Engineer: The target is a DNA-binding domain-containing protein from Cyanophyceae: MIPSEIADTLAELFGTETVGALAPGSWQVETANFRLLVMLSDDESWLRVLLPIMPASEAQPFLEQFLEANFDDTQQVRYALQQGVVWGVFQHSSGSLTAEDLRDAIARLISLHQNGLNNVFNRLIERRIRQIIQAAKQQGQSLEATMQNLDRFYAEGLMGEINQTTQAREEILAVWRYQLERLWTEIGDQ

The starting design is a 64-residue minibinder: SSSSSSSEMKKLVRELISLVKPKAKILLKRAKADGDDDDDDDEEKLYNLVIKLFIKVLSNIFNQ

Folding the sequences together gives this model.
């Protein structure tokens, strides 16, 4: 793709007024939800597309899951750490890039911004819930004894504040029971 | 023993809640992108969001 084809593709995706030319071979897309940076190398041989996902400090609990996602989930794009930011990154030879490939890469980058944190977070939380159940079973606890312990931890403020409503407490414990009942037989004990 | 099991499980539950809080802070910061200031109500909003997110995650984590 040459610079004019890149500009046309961005204008088709986002509208002409949303796309700013920063310099020759550099564009910015500014939306309410995200910023996209598109840059050619000086010799126009390589294209880089960048989308800021989140501050690196906020991603710290999930960095391992972001790396796992680069293997399984991100396809032609990837997560990367640079200058205190988690970026979505696409890099490609400009000569072999098609407009369709650029559109697909941009759509993937936007998806990483919208859904990627939720996906890595949910995977990590599931792992932790399974570890809790495994620990309870390894200690010889019944499902009901585990529920009683969870209820006690709620009363100690680990799962909520003292000012929490009776309804919120009941919802938390009901969801814990659902997960325990669903996962109890799946998780090995000793 | 009960002392060992109770302490270990409590630690694991605390660690789980500690993962929910950073995500709730991200969501709260995104809501504050409209220029809202640091406010004491923001801490209460954070706790309420942590509870809501915890319930949502526990309800939906295995729908996939």
């Amino acid at each position: 793709m040459i610079p004019s084809e890149i500009a046309d593709t961005l204008a088709e995706l986002f509208g002409t007024e949303t796309v700013g030319a920063l310099a020759p071979g550099s564009w910015q897309v500014e939306t309410a939800n995200f910023r996209l940076l598109v840059m050619l190398s000086d010799d126009e041989s390589w294209l880089r597309v960048l989308l800021p996902i989140m501050p690196a400090s906020e991603a710290q609990p999930f960095l391992e899951q972001f790396l796992e996602a680069n293997f399984d989930d991100t396809q032609q794009v990837r997560y990367a750490l640079q200058q205190g930011v988690v970026w979505g990154v696409f890099q490609h030879s400009s000569g072999s890039l098609t407009a369709e490939d650029l559109r697909d890469a941009i759509a993937r980058l936007i998806s990483l911004h919208q859904n990627g944190l939720n996906n890595v977070f949910n995977r990590l939380i599931e792992r932790r819930i399974r570890q809790i159940i495994q620990a309870a079973k390894q200690q010889g606890q019944s499902l009901e004894a585990t529920m009683q312990n969870l209820d006690r931890f709620y009363a100690e403020g680990l799962m909520g504040e003292i000012n929490q409503t009776t309804q919120a407490r009941e919802e938390i414990l009901a969801v814990w029971r659902y997960q325990l009942e669903r996962l109890w037989t799946e998780i090995g004990d000793q | 023993s009960s002392s060992s099991s109770s302490s270990e499980m409590k630690k694991l539950v605390r660690e789980l809640i500690s993962l929910v809080k950073p995500k709730a802070k991200i969501l709260l910061k995104r809501a504050k992108a409209d220029g809202d200031d640091d406010d004491d109500d923001d801490e209460e909003k954070l706790y309420n969001l942590v509870i809501k997110l915890f319930i949502k995650v526990l309800s939906n984590i295995f729908n996939q």

How does it sit?

Analyst: It has no reliable placement on the target. All structures and effects on binding here are computed predictions, not measurements.

Engineer: The first step puts methionine in place of Leu58, in the binder's second helix, where the leucine has no dependable contacts. How does it compare with the start?

Analyst: It probably outperforms it and becomes the template, the best design so far. Met58 nestles against the target's Ile129, Val175 and Trp176, with a backbone hydrogen bond to Gln179. A flexible, unbranched chain may fit this hydrophobic pocket better.

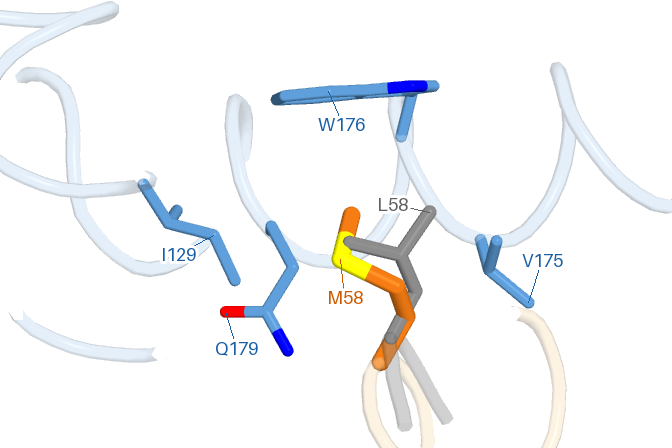
Methionine (orange) in place of Leu58 (gray), with target Ile129, Val175, Trp176 and Gln179 in blue. Each close-up shows one of several predicted models, with close polar atoms joined by dashes; the text goes by what most predictions agree on, which may be fewer bonds.

Engineer: Does tryptophan in place of Met58, in that same pocket, bring stronger binding?

Analyst: No, predicted binding weakens sharply, and the binder no longer has a credible placement. The rigid double ring is probably too bulky. Met58 stays.

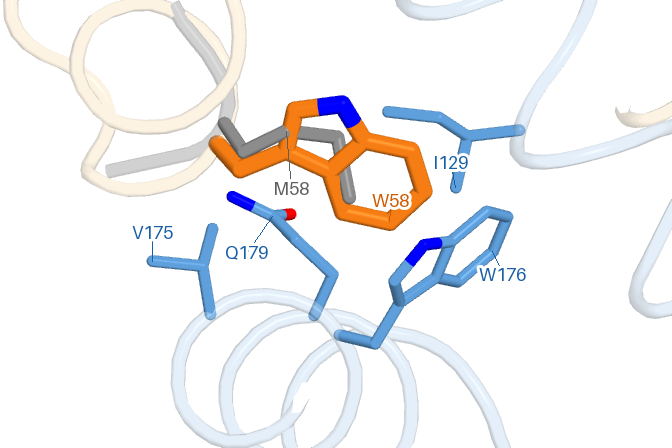
Tryptophan in place of Met58, with target Ile129, Val175 and Trp176.

Engineer: Take two loop mutations, glycine in place of Ser4 and proline in place of Phe62. Ser4 has no lasting contact, while Phe62 touches target Arg182 and Leu183. Favourable or unfavourable?

Analyst: Favourable in the prediction, so both join the template. Gly4 stays free, Pro62 keeps target Arg182, binder Ile61 gains a backbone hydrogen bond to target Gln179, and binder Lys23 reaches target Leu117. Some packing on target Tyr154 and Met159 goes. Proline may steady the loop, but neither mutation can be credited alone.

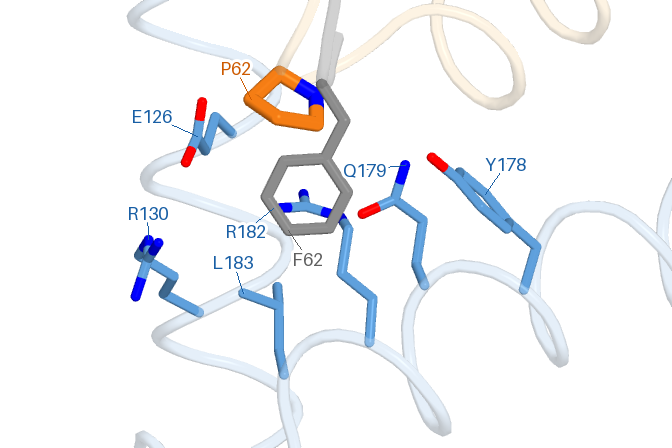
Proline in place of Phe62, with target Gln179, Arg182 and Leu183.

Engineer: Is serine in place of Val20, with histidine in place of Val57, an improvement? Val20, in the first helix, grazes target Phe121; Val57, in the second, lies against target Phe121, Asn122 and Ile125.

Analyst: No, a predicted regression, and both are dropped. Ser20 holds no contact, while His57 touches target Asn118, Phe121 and Ile125 and hydrogen-bonds to Asn122. Polar groups may suit this largely hydrophobic patch poorly, though either mutation could be responsible.

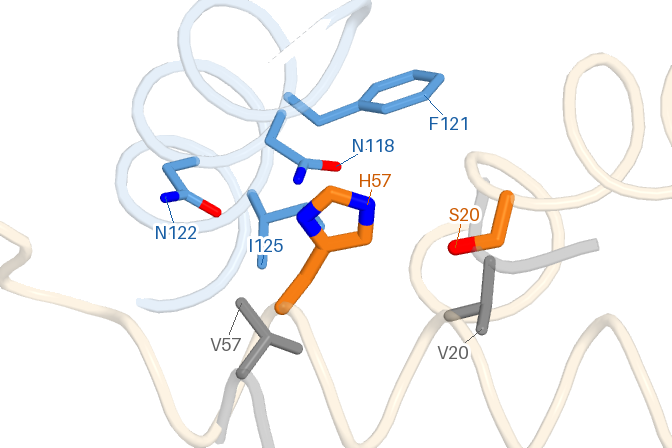
Serine in place of Val20 and histidine in place of Val57, with target Phe121, Asn122 and Ile125.

Engineer: Leu53, in the binder's second helix, only brushes target Phe121. Does alanine in place of Leu53 gain or lose affinity?

Analyst: It loses predicted affinity, so leucine stays. Ala53 makes no steady contact, and the first helix loses packing on target Pro61, Leu117 and Phe153. Leucine may help brace the helices.

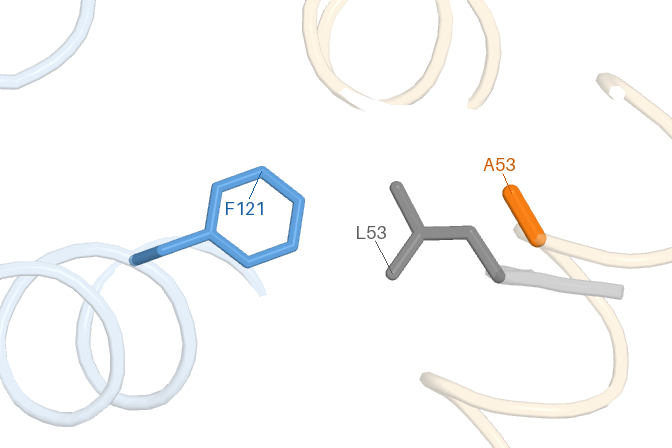
Alanine in place of Leu53, with target Phe121.

Engineer: Evaluate proline in place of Glu8 with lysine in place of Tyr47. Glu8, in the first helix, skims target Gln139; Tyr47, in the second, skims target Glu161.

Analyst: The pair probably outperforms the template and is carried forward. Pro8 still skims Gln139, Lys47 has no stable partner, and binder Met9 gains target Leu150. These contacts neither explain the gain well nor separate the mutations.

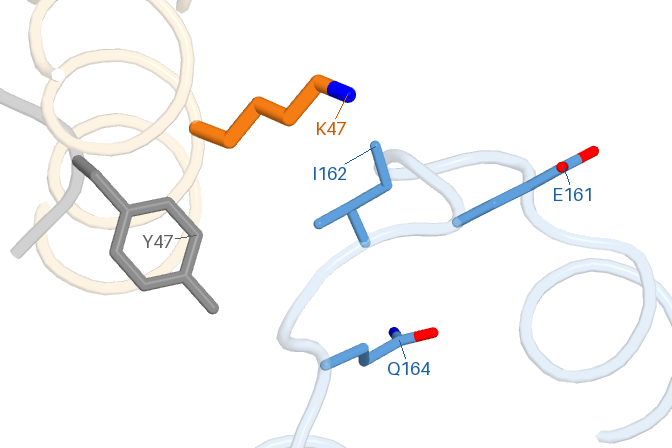
Lysine in place of Tyr47, with target Glu161, Ile162 and Gln164.

Engineer: Binder Val20 now just reaches target Phe121 and Ile125. Does phenylalanine in place of Val20 strengthen binding?

Analyst: Yes, stronger binding is predicted, and the template takes it. Phe20 packs against both residues, probably filling space that valine leaves open and serine cannot fill. Binder Val13 and Phe54 gain target Leu150 and Val175 respectively, and binder Glu15 forms a salt bridge with target Arg128.

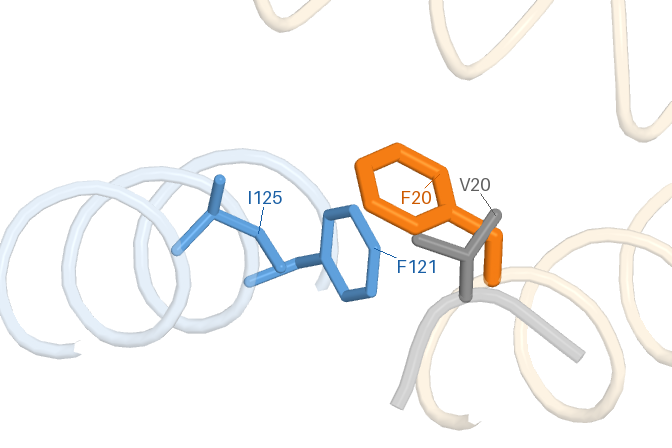
Phenylalanine in place of Val20, with target Phe121 and Ile125.

Engineer: Consider leucine in place of Met9 and tyrosine in place of Lys10, in the first helix. Met9 touches target Ile132, Thr146, Asn149 and Phe153; Lys10 touches target Phe153 and Leu158. Favourable or unfavourable?

Analyst: Neither; the prediction looks neutral, and the template stands. Leu9 keeps only Ile132 and Phe153, while Tyr10 keeps both partners. New packing on target Tyr154, Leu158 and Met159 may offset the losses, which include binder Glu15's salt bridge.

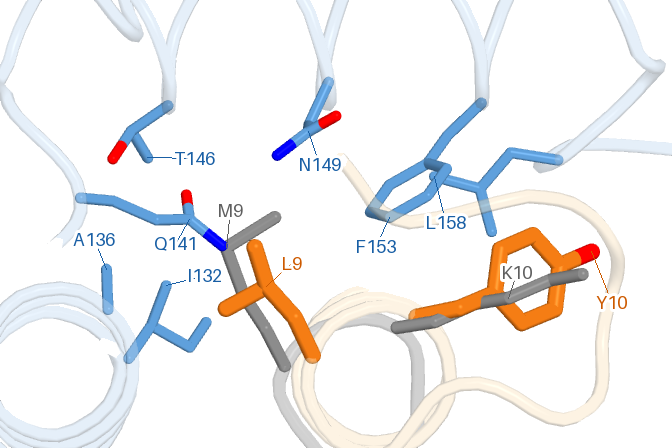
Leucine in place of Met9 and tyrosine in place of Lys10, with target Ile132, Phe153 and Leu158.

Engineer: Is tyrosine in place of Lys10 alone, against target Phe153 and Leu158, an improvement?

Analyst: No; modelled binding is neither better nor worse, so lysine stays. Tyr10 touches the same pair, and binder Leu19 picks up target Phe121. Lysine's hydrocarbon stem apparently serves as well as a ring.

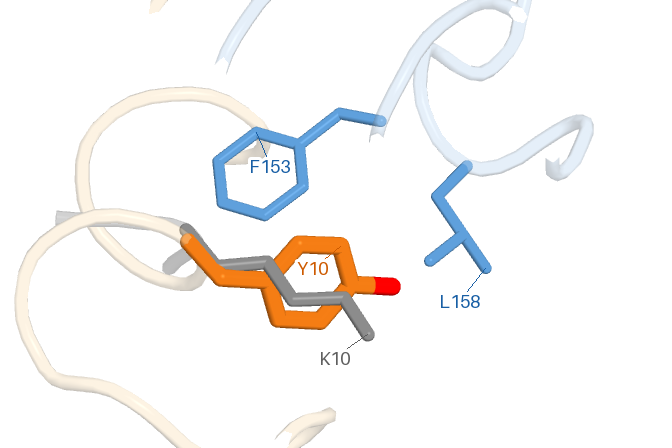
Tyrosine in place of Lys10, with target Phe153 and Leu158.

Engineer: Ser2, in the binder's opening loop, has no regular target partner. Does proline in place of Ser2 gain or lose affinity?

Analyst: Neither; computed affinity is essentially unchanged, and serine stays. Pro2 also finds no partner, which probably explains it.

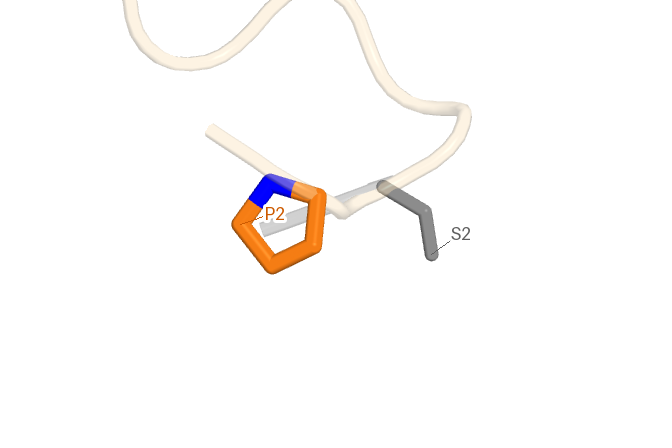
Proline in place of Ser2, with the old binder overlaid on the new pose and no target residue close enough to draw.

Engineer: Evaluate leucine in place of Ile61. This loop residue touches target Asn122, Ile125, Glu126 and Gln179, with backbone hydrogen bonds to Tyr178, Gln179 and Arg182.

Analyst: It probably matches the template, which keeps isoleucine. Leu61 loses the packing on Gln179 but retains everything else. The backbone bonds may matter more than where the side chain branches.

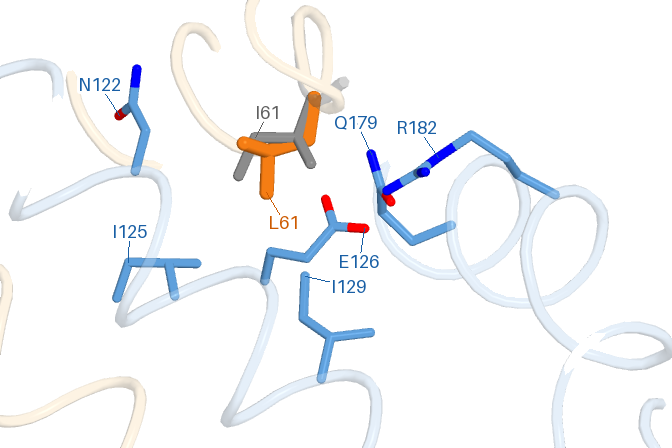
Leucine in place of Ile61, with target Asn122, Ile125, Glu126 and Gln179.

Engineer: Does glycine in place of Ser3, another unengaged loop residue, bring stronger binding?

Analyst: No; predicted binding matches the template, so it is not kept. Gly3 is equally unengaged, suggesting that extra flexibility here matters little.

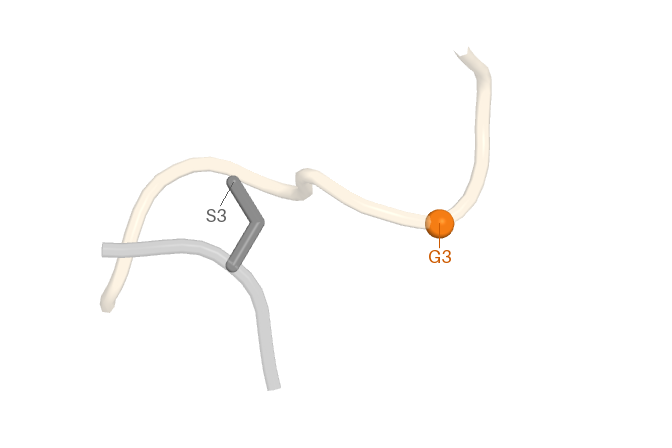
Glycine in place of Ser3, with the old binder overlaid on the new pose and no target residue close enough to draw.

Engineer: In the current template, Lys47 lightly touches target Glu161 and Gln164. Is arginine in place of Lys47 favourable or unfavourable?

Analyst: Neither; it is predicted to be neutral, and lysine remains. Arg47 has the same charge and the same faint contacts, so it presumably adds little.

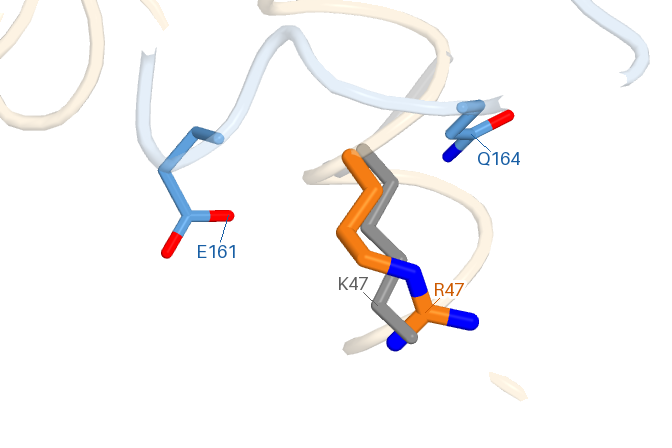
Arginine in place of Lys47, with target Glu161 and Gln164.

Engineer: This step puts valine in place of Gly4, which has no steady contact, and leucine in place of Ile51, which meets target Ile162 and Gln164 from the second helix. An improvement?

Analyst: No; expected binding is about level, and neither is kept. Val4 stays free, while Leu51 touches target Ile162, Asn163, Ala168 and Ile172. Gains along the second helix may be cancelled in the first, where Val13 loses target Trp176 and Glu15 its salt bridge.

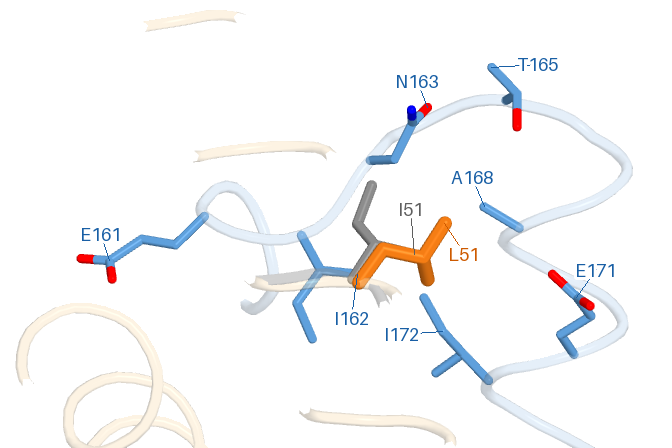
Leucine in place of Ile51, with target Ile162, Asn163, Ala168 and Ile172.

Engineer: Binder Met9 lies against target Ile132, Thr146, Asn149 and Phe153. Does leucine in place of Met9 alone gain or lose affinity?

Analyst: Neither; predicted affinity holds, and methionine stays. Leu9 retains only Ile132 and Phe153, and binder Leu12 loses target Gln131. The hydrophobic partners seem to be the ones that count.

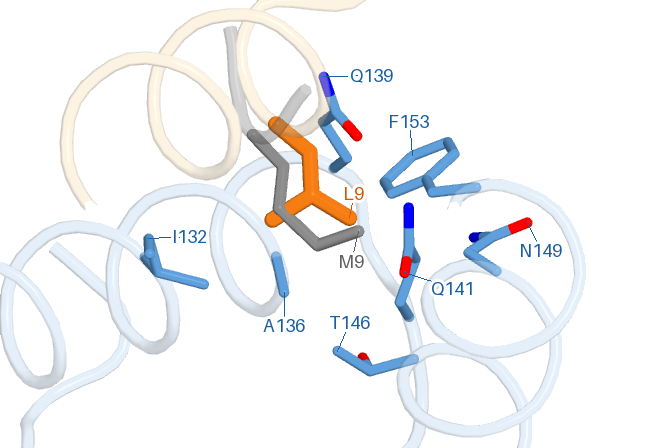
Leucine in place of Met9, with target Ile132, Thr146, Asn149 and Phe153.

Engineer: Evaluate leucine in place of Lys10, which rests on target Phe153 and Leu158.

Analyst: It probably matches the template and is not adopted. Leu10 keeps both contacts. Binder Arg14 hydrogen-bonds to the backbone of target Leu158, and binder Asn63 to target Asn122, without evident benefit. Position 10 seems to accept varied side chains offering some nonpolar surface.

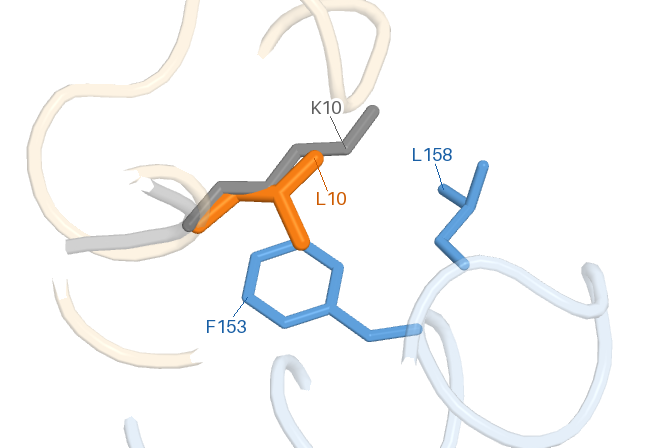
Leucine in place of Lys10, with target Phe153 and Leu158.

Engineer: Does methionine in place of Ile17, with tyrosine in place of Ile51, strengthen binding? Ile17, in the first helix, touches target Met159 and Ile162; Ile51 touches target Ile162 and Gln164.

Analyst: No; modelled binding matches the template, which stands. Met17 keeps only Met159, while Tyr51 meets target Ile162, Ala168 and Ile172 and hydrogen-bonds to Glu171. Costs elsewhere may balance this: binder Val13 loses target Leu150 and Trp176, binder Glu15 loses its salt bridge, and binder Lys10 nears the like-charged target Arg152.

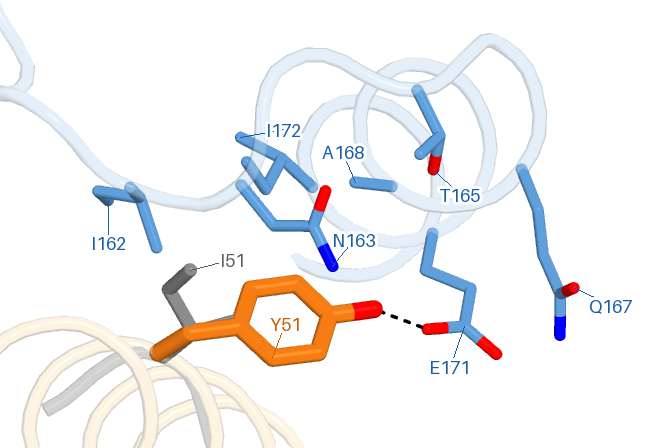
Tyrosine in place of Ile51, with target Ile162, Ala168, Glu171 and Ile172.

Engineer: Which design is best overall?

Analyst: The template carrying Gly4, Pro8, Phe20, Lys47, Met58 and Pro62, which has a confident modelled interface and is predicted to bind far better than the start: SSSGSSSPMKKLVRELISLFKPKAKILLKRAKADGDDDDDDDEEKLKNLVIKLFIKVMSNIPNQ

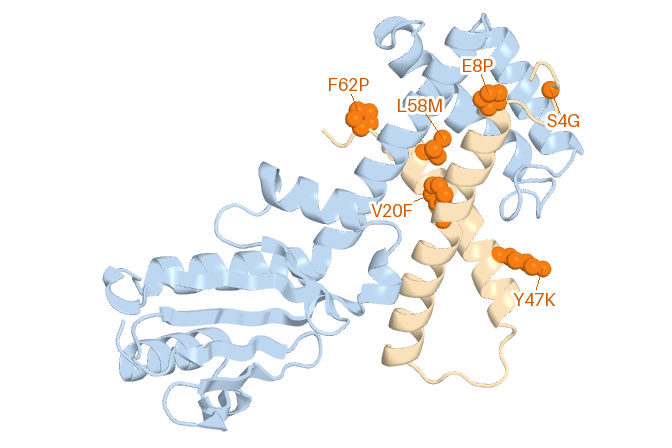
The final complex, with the target pale blue, the binder pale orange and side chains that differ from the start as orange spheres.

Engineer: What does this target want from a binder?

Analyst: The predictions favour a hydrophobic face spread over two helices. The clearest preferences are flexible methionine at binder position 58, against target Ile129, Val175 and Trp176, and phenylalanine at 20, against target Phe121 and Ile125. Nonpolar binder residues Met9, Val13, Leu16, Leu19, Phe54 and Val57 extend that face, and Ile61 adds backbone hydrogen bonds beside Pro62. Around it, binder Glu15, Lys21 and Lys29 pair with target Arg128, Glu161 and Glu58 respectively.

Binder positions 9, 10, 51 and 61 and the opening loop tolerate the substitutions tried. The predictions argue against tryptophan or leucine at 58, polar residues at 20 and 57 together, and trimming Leu53 to alanine, even though it scarcely meets the target.